The target is a colicin immunity protein from Enterobacterales.

Target sequence: MSIYLKDYIDSFIEKKITADEFADSYMSKWKCERDGNLLEKDEDHLSELLSSTFCLADMYNPDDDREEYELNEDQLRDGINKLVLDYLTKK

Starting nanobody binder, numbered sequentially along the chain: QVQLVESGGGLVRPGGSLRLSCAASGSISDSSRRGWYRQAPGKQRELVARIEGYLGTLYADSVKGRFTISRDNAKNAVYLQMNSLKPEDTAVYYCNAKERFGGGEEYWGQGTQVTVSS

All structures and binding effects here are model predictions, and experiments might show otherwise.

## Variant 1: L55->Y + R100->I

The L55->Y + R100->I variant is expected to bind more weakly than the starting design, which serves as the template. The binder's L55, in CDR2, lies against target F54 and C55. Its R100, in CDR3, forms a salt bridge with target D58, which isoleucine cannot do. The variant has no reliable pose, and either mutation could be responsible.

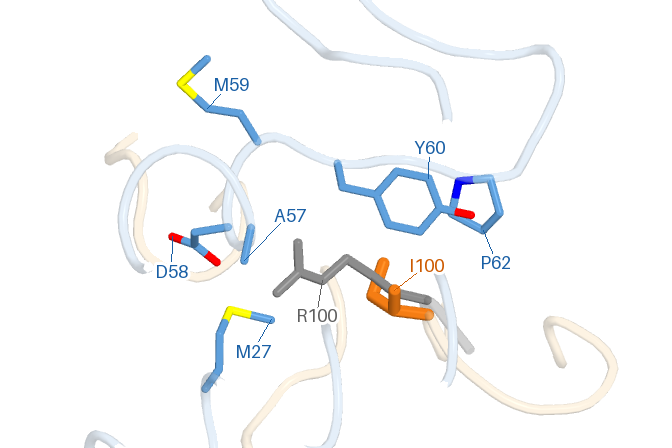
R100->I laid onto the template's pose near target D58 and Y60, with the old side chain gray, the new one orange and target residues blue. Each close-up shows one of several predicted models, with close polar atoms joined by dashes; some don't hold up in repeat predictions, and the text doesn't count them.

## Variant 2: Y54->V

With Y54->V in place, the binder is predicted to underperform the template. Y54 in CDR2 spreads across target M27, K31, F54 and D58, while its backbone hydrogen-bonds to D58. The variant's placement is uncertain, but valine is probably too short to cover this broad surface.

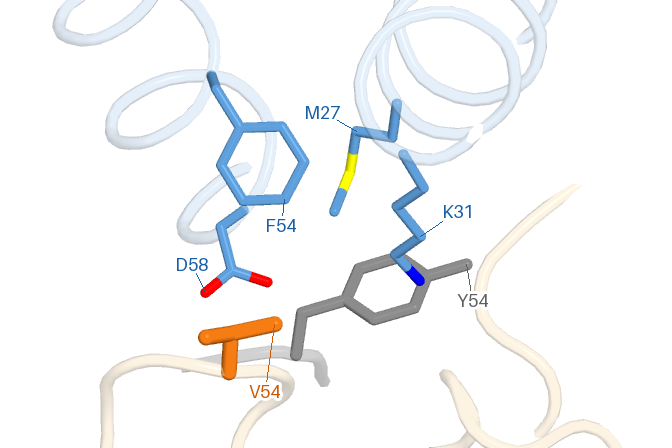
Y54->V beside target M27, K31, F54 and D58.

## Variant 3: L58->N

With L58->N, predicted binding holds steady. The binder's L58, in CDR2, rests against target E67, whereas asparagine makes no lasting contact. The leucine's packing therefore seems to contribute little. The template is unchanged.

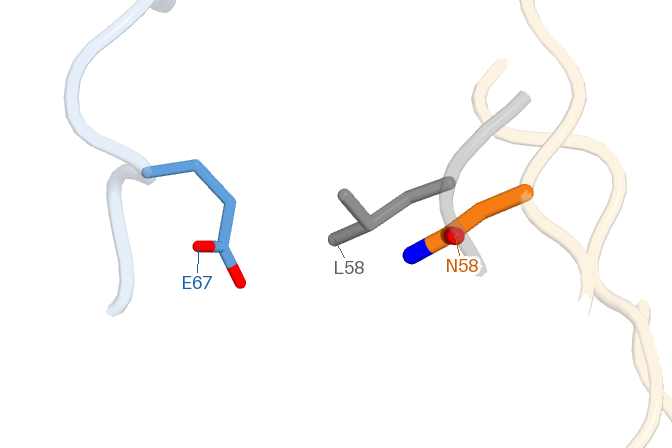
L58->N beside target E67.

## Variant 4: R100->N

The R100->N variant is expected to bind more weakly than the template. Arginine pairs with target D58 and donates hydrogen bonds to the backbone of D58 and Y60. Asparagine can donate hydrogen bonds too, but it is short and neutral. No dependable pose emerges, suggesting that this site needs arginine's reach, its charge or both.

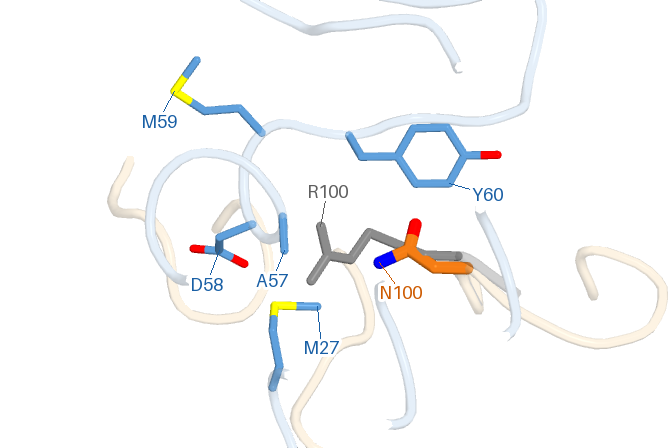
R100->N laid onto the template's pose near target D58 and Y60.

## Variant 5: K98->L

With K98->L in place, the binder falls behind the template in predicted binding. K98 in CDR3 forms salt bridges with D63 and D65 in an acidic target loop. Leucine offers these carboxylates no partner, which may be why the variant finds no clear position on the target.

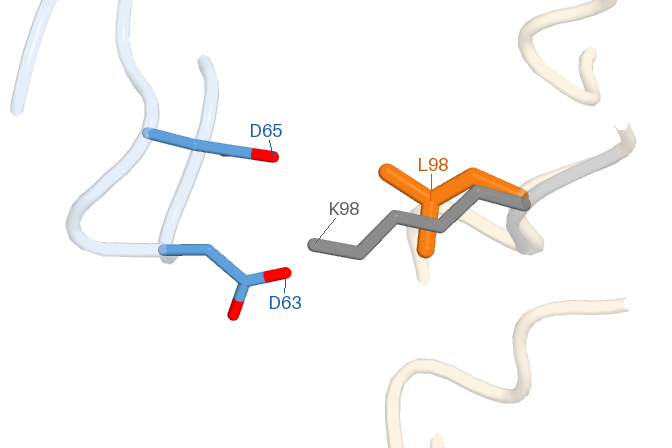
K98->L laid onto the template's pose near target D63 and D65.

## Variant 6: F101->Y

With F101->Y, modelled binding weakens. F101 in CDR3 sits against target D20, A23, D24, M27 and Y60. Tyrosine adds only a hydroxyl, yet the pose becomes unreliable. That group may crowd the site, or be buried without a good hydrogen-bond partner.

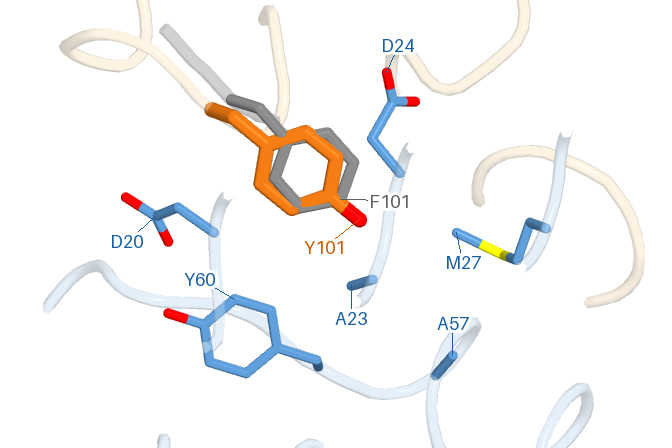
F101->Y among target D20, A23, D24, M27 and Y60.

## Variant 7: L55->I

The L55->I variant is predicted to show weaker binding than the template. The binder's L55 fits against target F54, C55 and D58, and its backbone hydrogen-bonds to D58. Isoleucine is similarly hydrophobic but branches closer to the backbone. Although the variant's pose is uncertain, the result suggests that shape matters here.

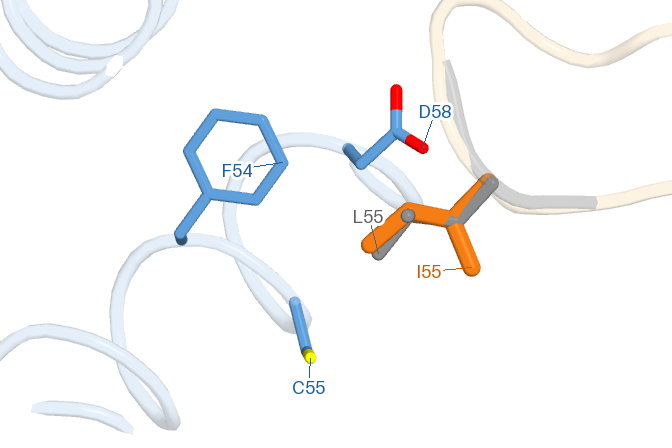
L55->I beside target F54, C55 and D58.

## Variant 8: G56->Y

With G56->Y in place, the binder is predicted to outperform the template. G56 in CDR2 only grazes target D58. Tyrosine lies against target D58, M59 and Y69 and hydrogen-bonds to the backbone of C55, so it appears to fill space that glycine leaves empty. This variant becomes the template.

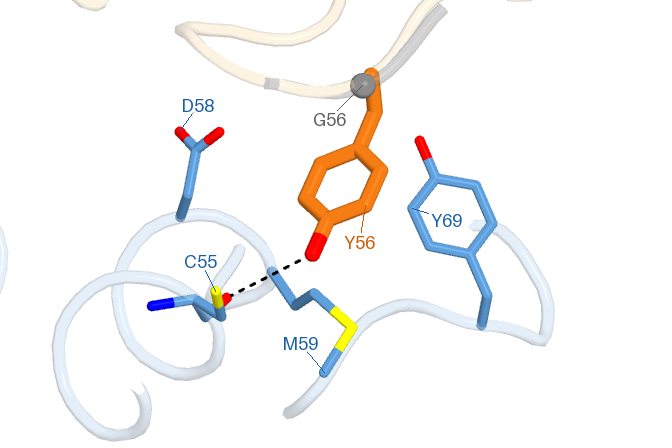
G56->Y among target C55, D58, M59 and Y69.

## Variant 9: R33->H + R100->N

With R33->H + R100->N, predicted binding weakens sharply. R33 in CDR1 forms salt bridges with target D65 and E70, and binder R100 forms one with target D58. Both replacements are shorter and largely uncharged, and no reliable pose remains. R100->N is already unfavorable alone, so the histidine's share of the loss is unknown.

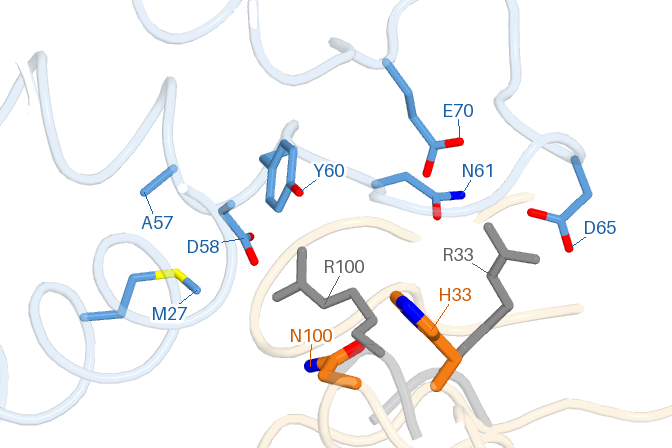
R33->H + R100->N laid onto the template's pose near target D58, D65 and E70.

## Variant 10: G53->Y

The G53->Y variant is expected to bind far more weakly than the template. G53 in CDR2 makes only glancing contact with target D58, as the former G56 did, but here tyrosine leaves the pose unresolved. There may be no room for a ring, or the loop may need a backbone conformation that suits glycine.

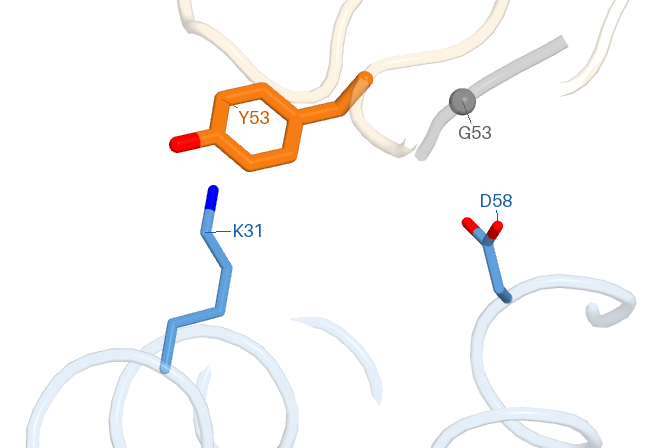
G53->Y laid onto the template's pose near target K31 and D58.

## Variant 11: R33->K

With R33->K in place, the binder surpasses the template in predicted binding. Lysine keeps the positive charge and the salt bridge to target E70, but gives up the one to D65. Binder R100 also loses its hydrogen bond to the backbone of target Y60. These contacts do not explain the gain. The variant becomes the template.

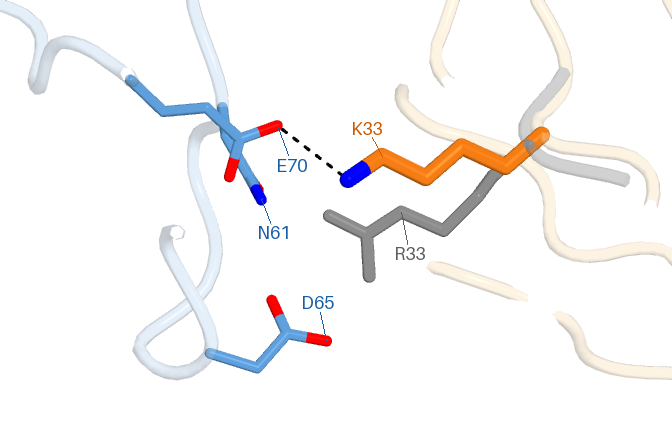
R33->K beside target N61, D65 and E70.

## Variant 12: Y54->S + F101->I

With Y54->S + F101->I, modelled binding drops steeply. The binder's Y54 covers target M27, K31 and F54, while its F101 covers a neighboring patch that includes A23, M27 and Y60. Both rings give way to smaller side chains, and the variant has no trustworthy pose. This pair alone cannot show which loss matters more.

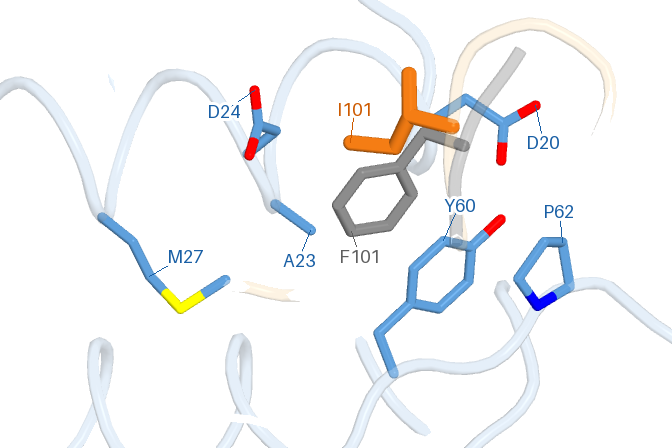
F101->I among target D20, A23, D24, M27, Y60 and P62.

## Variant 13: Y56->L

The Y56->L variant is expected to bind on par with the template. The binder's Y56 contacts target D58, M59 and Y69, and leucine retains only Y69. Meanwhile, binder E52 gains a hydrogen bond to target Y69, which may compensate. A ring is apparently not essential at position 56, though the template keeps its tyrosine.

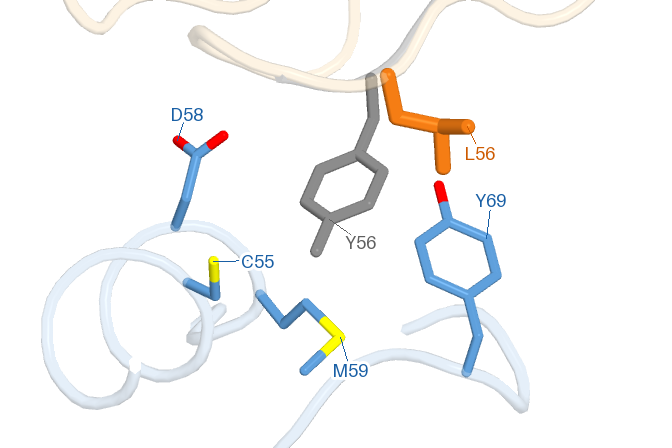
Y56->L among target C55, D58, M59 and Y69.

## Variant 14: Y56->F + L58->N

With Y56->F + L58->N in place, the binder is predicted to outperform the template. Phenylalanine preserves the packing against target D58, M59 and Y69, so the hydroxyl seems dispensable. Asparagine, like the leucine before it, just brushes target E67. L58->N is neutral on the starting design, but Y56->F is untested alone, and the contacts reveal no cause for the gain. Both mutations enter the template.

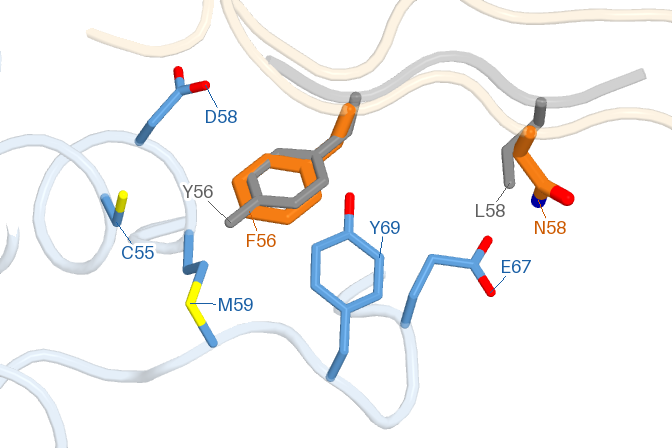
Y56->F + L58->N near target D58, M59, E67 and Y69.

## Variant 15: E52->L

With E52->L, predicted binding improves. E52 in CDR2 holds a negative charge close to target E67 and E70. Leucine removes that likely repulsion and nestles against target M59, N61 and E70.

The neighbors adjust as well. Binder K33 trades its salt bridge with target E70 for one with D63, and packs against and hydrogen-bonds to N61. Binder K98 loses its bridge to target D65. This variant becomes the template.

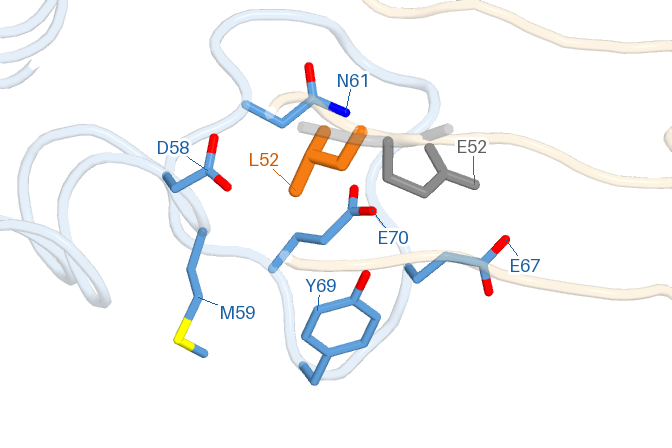
E52->L among target M59, N61, E67 and E70.

## Variant 16: R50->I

The R50->I variant is expected to bind much more weakly than the template. R50 in CDR2 forms salt bridges with target D65 and E70, whereas isoleucine merely rests against E67. Binder K33 leaves target N61 and D63 for E70, and binder K98 regains D65, but this evidently fails to compensate. A hydrophobic replacement seems to help where it removes a repelling charge, as at position 52, and to hurt where it removes an attracting one.

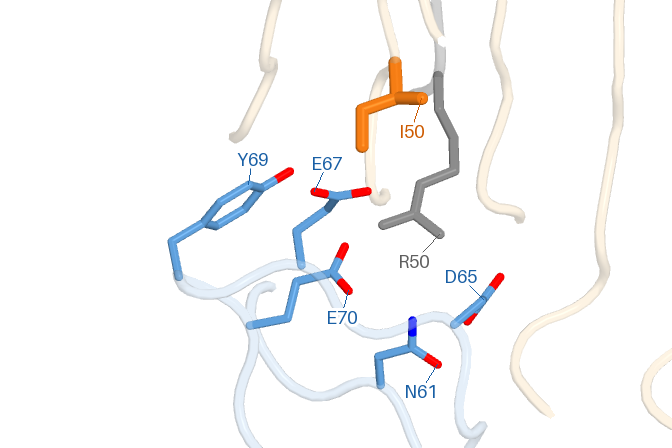
R50->I near target D65, E67 and E70.

## Variant 17: L52->Y + Y54->N

With L52->Y + Y54->N in place, the binder falls far below the template in predicted binding, and its pose is uncertain. Tyrosine may overfill the space that binder L52 occupies by target M59, N61 and E70. Asparagine probably cannot replace the ring of binder Y54 over target M27, K31 and F54. The two effects cannot be separated, although every variant lacking Y54 fares worse.

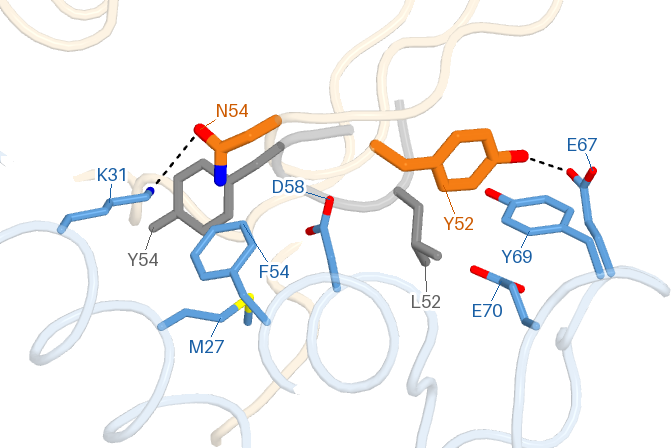
L52->Y + Y54->N near target M27, K31, F54, E67 and E70.

## Variant 18: F101->I

With F101->I, predicted binding holds steady. Isoleucine keeps the contact with target D20 but loses A23, D24, M27 and Y60, and binder R100 no longer touches target P62. New hydrogen bonds, from binder S31 to target D24 and from the backbone of binder G102 to target D20, may offset this. The tolerance points toward Y54->S as the main liability in variant 12, though the templates differ. F101 stays.

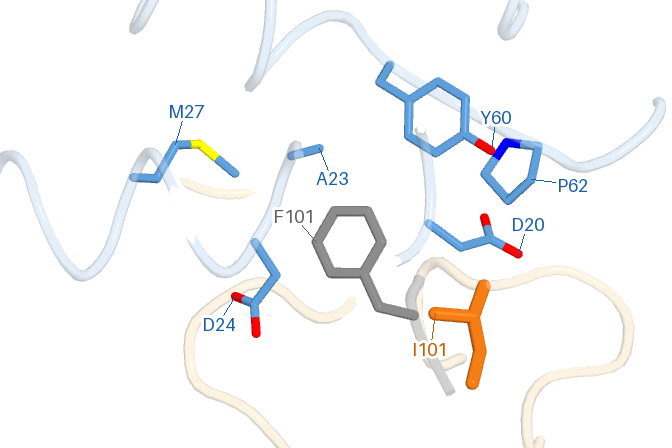
F101->I among target D20, A23, D24, M27, Y60 and P62.

## The final design

The best design is variant 15, which carries R33->K + E52->L + G56->F + L58->N relative to the start. It is predicted to bind far better than the starting design, and its interface is modelled with confidence.

Final sequence: QVQLVESGGGLVRPGGSLRLSCAASGSISDSSKRGWYRQAPGKQRELVARILGYLFTNYADSVKGRFTISRDNAKNAVYLQMNSLKPEDTAVYYCNAKERFGGGEEYWGQGTQVTVSS

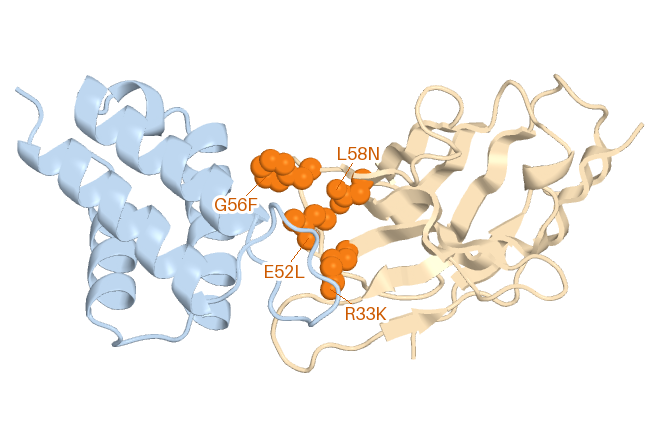
The final complex, with the target pale blue, the binder pale orange and the side chains that differ from the start as orange spheres.

## What the target wants

The predictions favor positive charge facing the target's acidic residues. In the final model, binder K33 pairs with target D63 and D65, R50 with D65 and E70, and K98 with D63. Binder R100 pairs with target D58 and also hydrogen-bonds to the target backbone. Lysine is preferred to arginine at position 33, while the neutral replacements tried at 50, 98 and 100 are all unfavorable.

Beside these charges, the predictions favor well-fitted hydrophobic side chains in CDR2: leucine at 52 against target M59, tyrosine at 54 over target M27 and F54, and leucine at 55 against target F54 and C55. Position 56 benefits from a sizeable side chain reaching target Y69, with phenylalanine in the best design. Position 58 accepts leucine or asparagine, and in CDR3 position 101 accepts phenylalanine or, on the final template, isoleucine.

The models argue against an acidic residue at binder position 52, tyrosine at 53 or 101, a small side chain at 54 and isoleucine at 55.